Scientist: This site on a universal stress protein from Streptosporangiaceae offers a strand with backbone groups to pair, a hydrophobic patch, and a helix bearing both charges. How can a 65-residue minibinder satisfy them all?

The target is: MHAAPCPVVVIGEHHHPRTAEIAVGVTGHPGQQPVLEFAFTEADLRASALRAVHAWTHPVSRAPGDMLPLVYDVEAVADEERRVLAEAVAGWREKFPDVAVRLLCAHANTTDTLIDASDRADLLVLGLRGRRLTGAIPGSVTHAVLHHARCPVAVIR

The starting binder is: SPPIVIYRGKKYEAELTEPLKKKPKGTEYKAVARDPDDPNLRIELELRFYKSGNVAPLDAREVRR

Predicted complex (target, then binder):
Amino acid sequence: MHAAPCPVVVIGEHHHPRTAEIAVGVTGHPGQQPVLEFAFTEADLRASALRAVHAWTHPVSRAPGDMLPLVYDVEAVADEERRVLAEAVAGWREKFPDVAVRLLCAHANTTDTLIDASDRADLLVLGLRGRRLTGAIPGSVTHAVLHHARCPVAVIR
Amino acid sequence: SPPIVIYRGKKYEAELTEPLKKKPKGTEYKAVARDPDDPNLRIELELRFYKSGNVAPLDAREVRR
Repeated sequence: MHAAPCPVVVIGEHHHPRTAEIAVGVTGHPGQQPVLEFAFTEADLRASALRAVHAWTHPVSRAPGDMLPLVYDVEAVADEERRVLAEAVAGWREKFPDVAVRLLCAHANTTDTLIDASDRADLLVLGLRGRRLTGAIPGSVTHAVLHHARCPVAVIR
Repeated sequence: SPPIVIYRGKKYEAELTEPLKKKPKGTEYKAVARDPDDPNLRIELELRFYKSGNVAPLDAREVRR
């Protein structure tokens, strides 16, 4: 019997003292529920805060027929991305009321933002369920983060 | 299946040794990852396993002999 894909855990020495904070990468896609469940469960079990991290660079169409403006208002897009992040975690905050949640919505590169967040976290939680659920090798963002993270990383399937 | 541990860019297969604690959401285990190319290197781990098959790293340290 061929084994199912094995969980991938990145272990390294902590590059910093324990902070009692877990970071989780949030994309805002509906497929991230298992990632958020894992992150909140771990934060609760560890009595740690949870930092929910969402990074964006510029607006993209989210539905067929959407028209992107010729010029976009950066603050309006930032506000919308903050709302996406807040909505993504809202139900989980209610389920885990003892977990202090800190939101980071950054107008920045995703890989760099996640690596920077790992500098202050005891664990970084990422999902593989982005746009593709294929192959044994994580996507390019996950792969880069796994090689440069400054704390242990859990990759959730 | 045993978890794949990536440590300093290299892949290892962890061997579970003994459960530490049983919790409602998962079981904590001690584990050891050994380097087949370096028999003096051992990575001692504490892991939490979830029913989903996901794994959380709790602690890790490198041991050399």

Colleague: Every structure and every effect on binding here is predicted by computation, not measured. The binder's first strand pairs with the target strand from P7 to I11. Its fourth and fifth strands cover the neighboring patch and the target helix carrying F38, E42, L45 and R46.

Scientist: What does I4L/N54F/P57V do? I4 pairs with the target strand, N54 meets target F38, I156 and the R157 backbone, and P57 nestles against target V9, L123 and P152.

Colleague: Predicted affinity falls sharply, with no reliable bound arrangement. Losing proline's compact ring or asparagine's hydrogen bond could matter, but the mutations aren't separated.

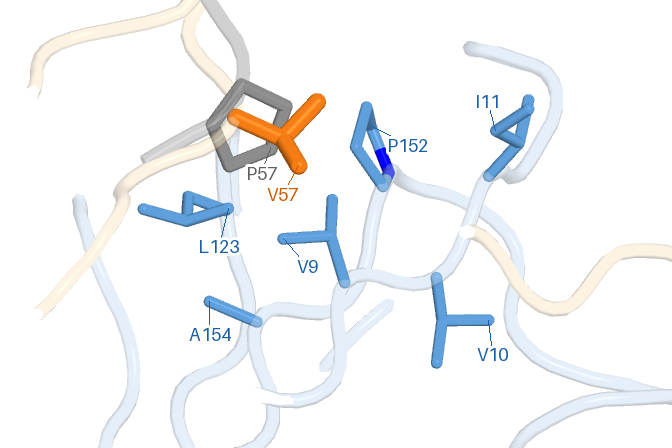
Binder P57V is shown near target V9, L123 and P152, with the old side chain gray, the new one orange and target residues blue. Each close-up shows one of several predicted models, with close polar atoms joined by dashes; the description keeps to bonds found in a majority of the models.

Scientist: And K25E/Y50A/L58A? K25 touches target T41, Y50 covers target F38 and T41 and hydrogen-bonds to E42, and L58 only grazes the site.

Colleague: This is computed to be strongly unfavorable, and the binder's placement becomes uncertain. Stripping the tyrosine from the helix face is my main suspect.

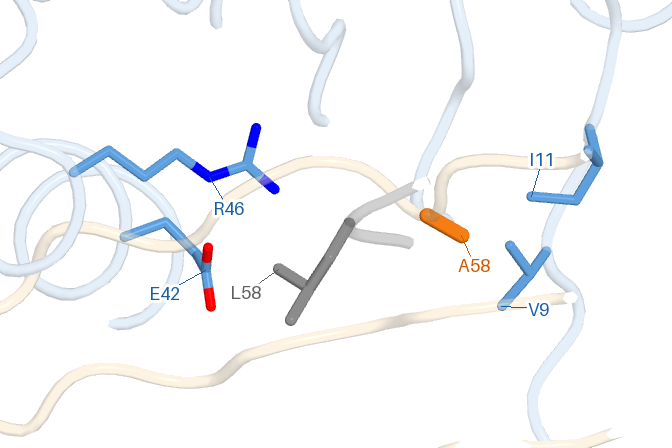
Binder L58A is overlaid on the starting pose near target E42 and R46.

Scientist: What about G26F, in the third strand, where glycine has no lasting target contact?

Colleague: Predicted affinity rises, and this becomes the current lead. F26 reaches target L45, probably burying exposed hydrophobic surface. Binder R48 also settles against target E42, while binder K25 leaves target T41.

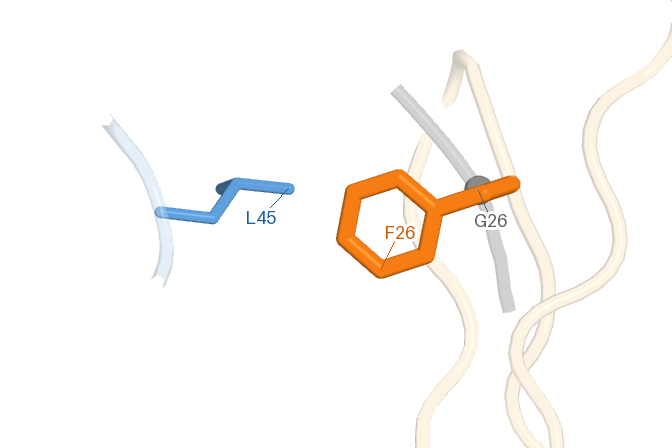
Binder G26F is shown with target L45.

Scientist: On that lead, how does I4D/R8A fare? I4 pairs with the strand and touches target C6, while loop residue R8 forms a salt bridge with target E13.

Colleague: Predicted affinity is essentially unchanged, so neither is kept. The C6 contact and salt bridge disappear, but D4 retains the backbone bonds, suggesting that these matter more than its side chain.

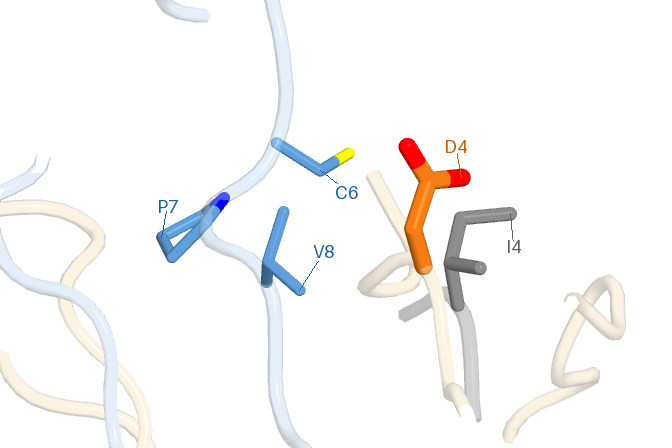
Binder I4D is shown beside target C6, P7 and V8.

Scientist: Consider I43V/N54Y. I43, in the fourth strand, is off the interface, and N54 lies against target F38 and I156.

Colleague: The pair is predicted to impair binding severely. Yet Y54 keeps both neighbors and hydrogen-bonds to the target's R157 backbone, and V43 remains uninvolved. The contacts don't explain the loss.

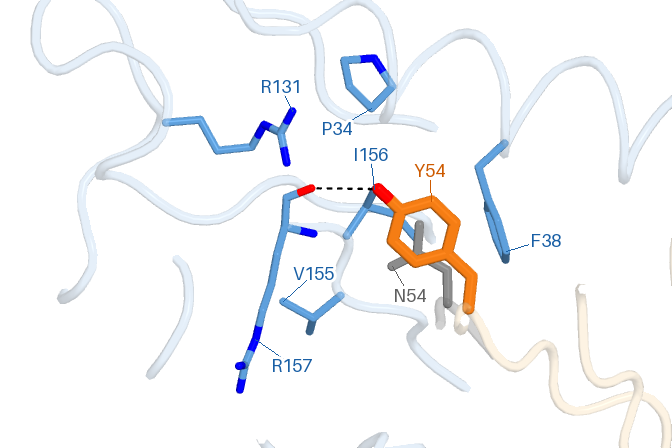
Binder N54Y is shown among target F38, I156 and R157.

Scientist: What happens with S1P/Y7F/A56Y? S1 skims target P5 and P7, Y7 rests on target I11 and G12, and A56 faces target F38 and E42.

Colleague: Predicted affinity decreases greatly, and no convincing complex emerges. Tyrosine may be too large for the space alanine occupies against the helix.

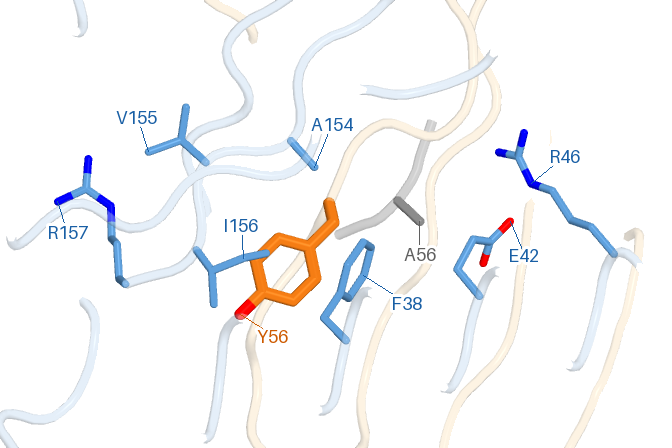
Binder A56Y is shown with target F38, E42 and R46.

Scientist: And P3Y/A56V, changing that same alanine and a loop proline that touches target P7?

Colleague: It is computed to be very unfavorable, again without a dependable pose. Even branched valine may crowd position 56, although P3Y could contribute.

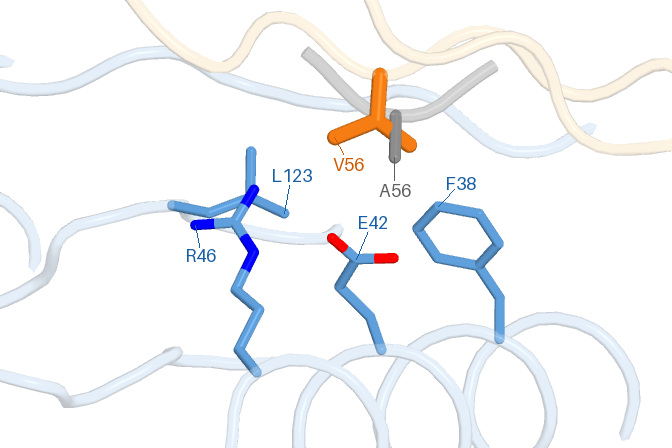
Binder A56V is shown near target F38, E42, R46 and L123.

Scientist: How about I4S/Y7F/L47I? I4 contacts target C6, Y7 covers target I11 and G12, and L47 brushes target V9.

Colleague: Predicted affinity falls. S4 preserves the backbone pairing, but these positions lose their contacts with target C6, G12 and V9. Small packing losses may add up.

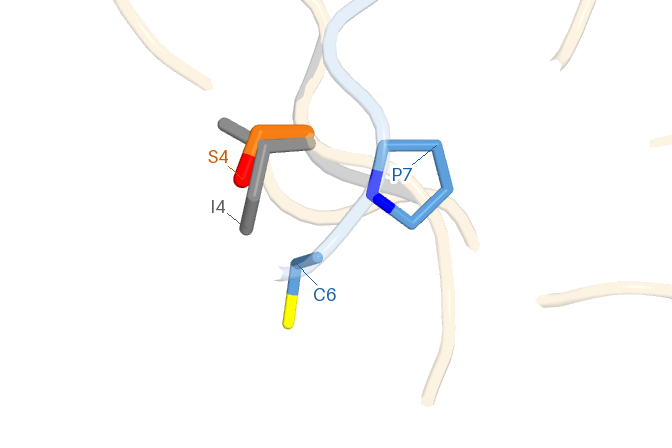
Binder I4S is shown beside target C6 and P7.

Scientist: What does Y7V do alone, removing the ring from target I11 and G12?

Colleague: Predicted affinity holds about level, and the current lead stays. V7 hardly reaches target I11, so the ring's packing seems dispensable here.

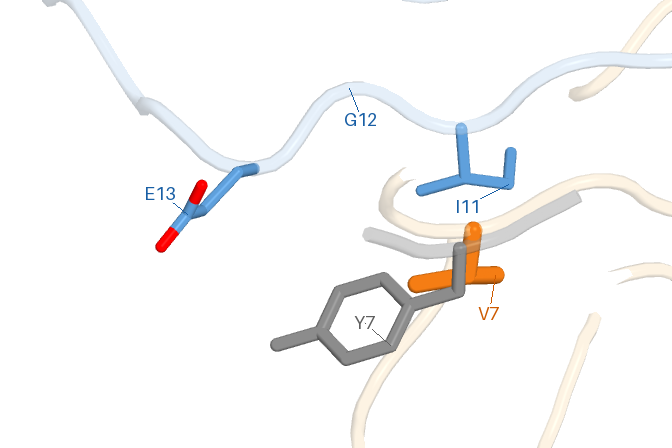
Binder Y7V is shown with target I11, G12 and E13.

Scientist: And P57W? That fifth-strand proline sits among target V9, L123 and P152, its backbone hydrogen-bonded to target R46.

Colleague: Predicted affinity falls steeply, leaving no trustworthy pose. The hollow that accommodates proline probably cannot take tryptophan, and the backbone also loses proline's constraint.

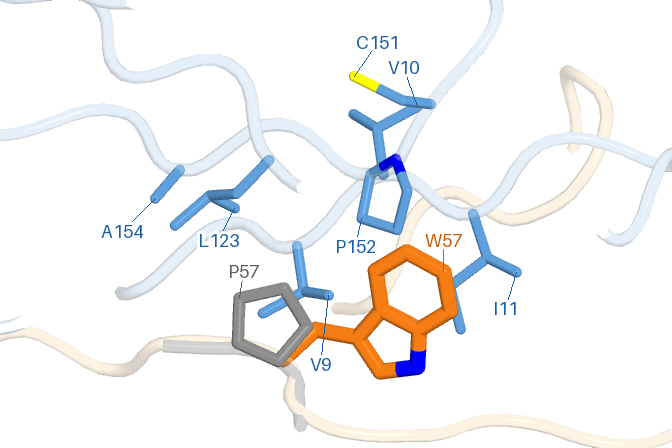
Binder P57W is overlaid on the lead's pose near target V9, L123 and P152.

Scientist: What about R8L/L47V, replacing the salt bridge to target E13 and a glancing contact with target V9?

Colleague: It is computed to be roughly neutral and isn't carried forward. L8 still touches target E13, and V47 makes no persistent contact. Again the salt bridge appears to add little, perhaps because water competes for those charges.

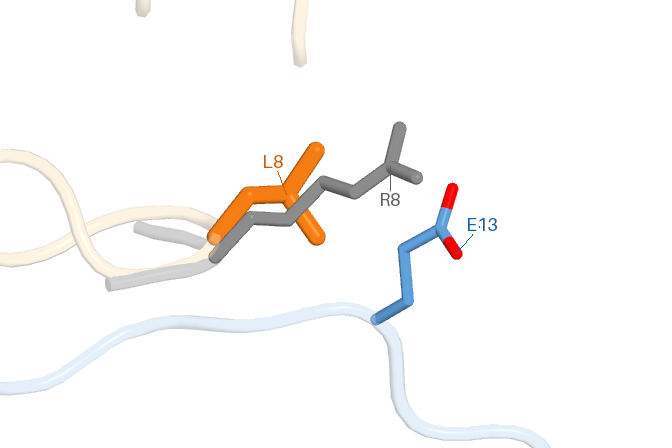
Binder R8L is shown beside target E13.

Scientist: Take I6Y/F26Y/N54F. I6 pairs with target V9 and I11 and touches V10, F26 meets target L45, and N54 meets target F38 and I156.

Colleague: This variant is predicted to impair binding greatly, and its docking is unresolved. Every variant with an aromatic residue at 54 has fared badly, which casts suspicion on N54F without isolating it.

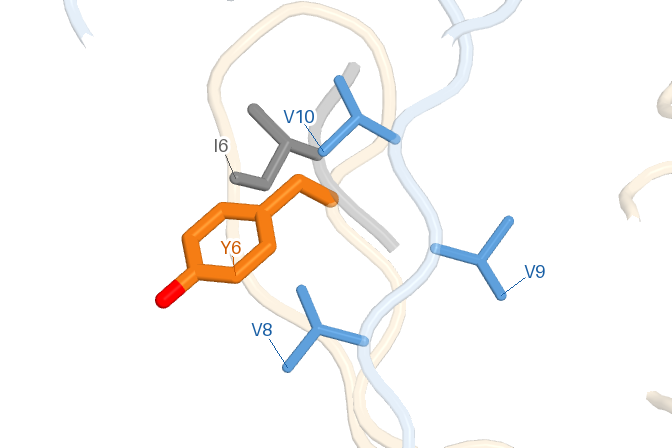
Binder I6Y is shown along target V8, V9 and V10.

Scientist: What of E13R/P24E/A56S? Binder E13, in the second strand, and P24, in a loop, make no regular contact, while A56 abuts target F38 and E42.

Colleague: Predicted affinity increases, and all three join the current lead. S56 keeps alanine's packing and adds hydrogen bonds to target E42 and R46. A small hydroxyl plausibly suits this tight, polar spot, though binder R13 and E24, still off the interface, might help indirectly.

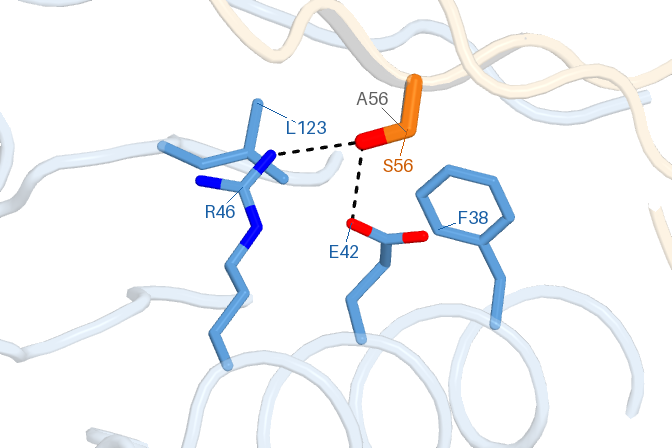
Binder A56S is shown among target F38, E42 and R46.

Scientist: Then S56E, replacing the serine bonded to target E42 and R46?

Colleague: Predicted affinity decreases drastically, with no well-defined complex. Glutamate could in principle pair with target R46, but it is probably too long and too near the negative charge of target E42.

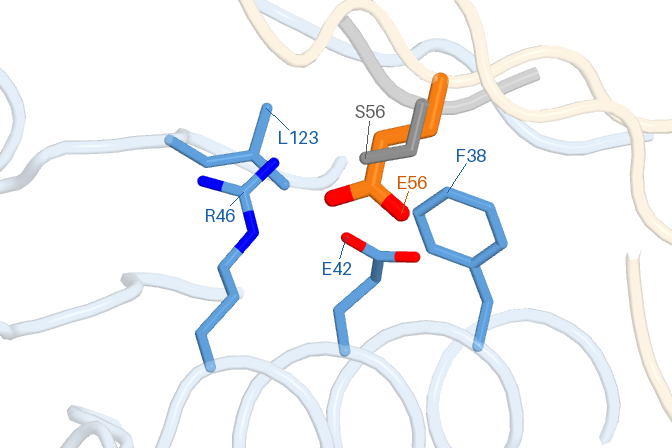
Binder S56E is overlaid on the lead's pose near target F38, E42 and R46.

Scientist: How does V5R/R13E/L45I do? None of those binder residues consistently touches the target in the current lead.

Colleague: It is computed to be unfavorable. R5 touches target C6 and pairs with target P7 and V9, binder Y7 pairs with target V9 and I11, and binder I45 grazes I11. The strand pairing seems to slip, perhaps into a poorer alignment, though the added contacts alone don't explain the decline.

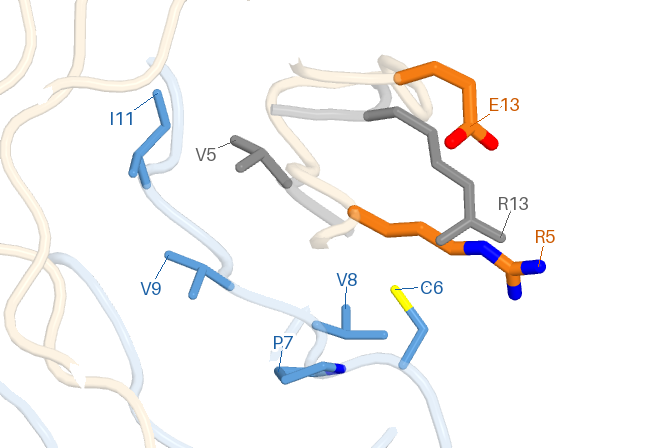
Binder mutations V5R/R13E are shown with target C6, P7, V9 and I11.

Scientist: And R48Y/V55T? R48 forms a salt bridge with target E42 and leans on target L45, though near the like-charged R46. V55 lightly touches target F38 and A154.

Colleague: Predicted affinity falls a long way, and the binder finds no credible placement. Losing arginine's charge pairing may outweigh any relief from repulsion, or position 55 may disfavor a polar group.

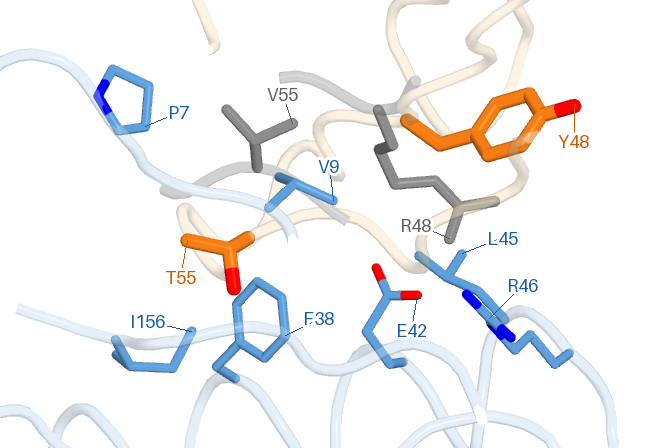
Binder R48Y/V55T is overlaid on the lead's pose near target F38, E42, L45 and R46.

Scientist: What about P3K/V55I/S56A? P3 now has no stable contact, V55 skims target F38 and A154, and S56 bonds to target E42 and R46.

Colleague: The combination is predicted to impair binding. K3 brushes target P7, I55 gains target P7 and V9, and binder V5 gains target I11. However, A56 lacks serine's hydrogen bonds, and binder P57 loses target P152. The extra packing apparently fails to compensate.

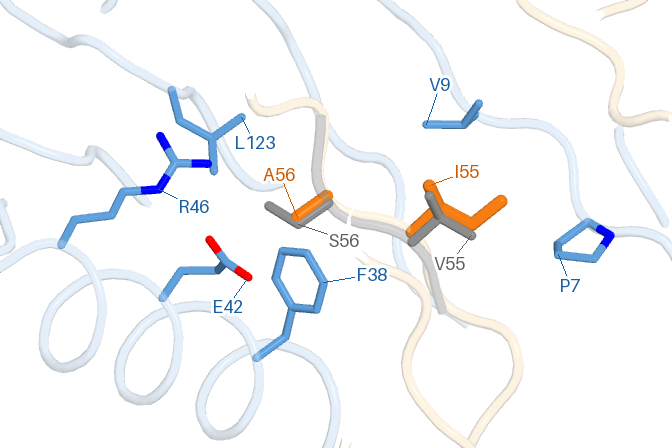
Binder V55I/S56A is shown with target P7, V9, E42 and R46.

Scientist: And I6Y/F49L? I6 now pairs with the backbone of target I11, and F49, in the fourth strand, has no sustained contact.

Colleague: Predicted affinity rises, and both mutations are kept. Y6 lies over target P7 and V9 and pairs with target V8 and V10, while L49 stays off the interface. Binder V5 gains target V8, binder L45 gains target V10, and binder G53 forms a backbone bond with target C6. This realignment may fit better, but neither mutation is isolated, and I6Y also appeared in a strongly unfavorable variant.

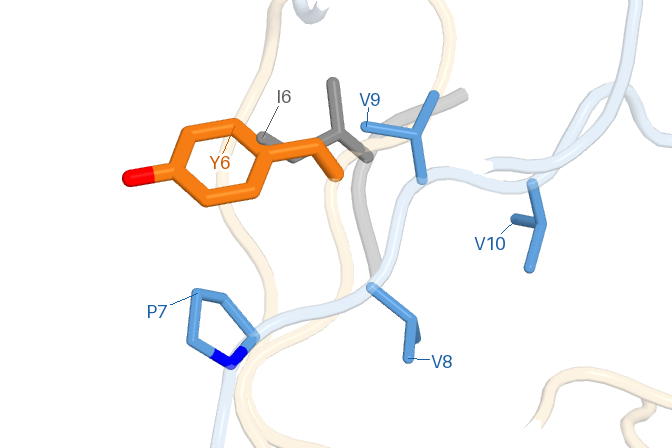
Binder I6Y is shown alongside target P7, V8, V9 and V10.

Scientist: Which design is best overall?

Colleague: The one carrying I6Y/E13R/P24E/G26F/F49L/A56S. Its predicted affinity is far above that of the start, and its interface is confidently modelled.

Its sequence is: SPPIVYYRGKKYRAELTEPLKKKEKFTEYKAVARDPDDPNLRIELELRLYKSGNVSPLDAREVRR

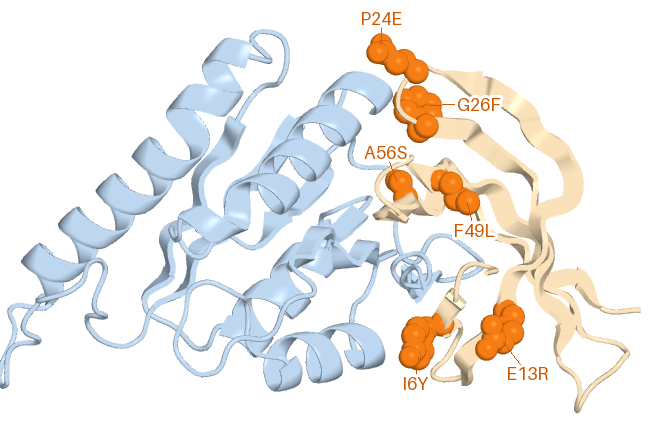
The whole final complex shows the target in pale blue, the binder in pale orange, and side chains that differ from the start as orange spheres.

Scientist: So what does this target want from a binder?

Colleague: The predictions favor backbone pairing through binder positions 4, 6 and 53, with hydrophobic cover from V5, Y6 and V55. Against the helix, they favor a hydrophobic ring at binder 26 over target L45, and they retain binder R48 and Y50, which combine packing with polar bonds to target E42. The fifth strand seems to need compact residues: asparagine at 54, serine at 56 bonding to target E42 and R46, and proline at 57 beside target L123 and P152.

Binder side chains 4, 7 and 8 look more forgiving. The predictions disfavor glutamate at 56 and tryptophan at 57. Less certainly, since these came with other mutations, they also argue against aromatics at 54, valine or tyrosine at 56, and replacing R48 or Y50.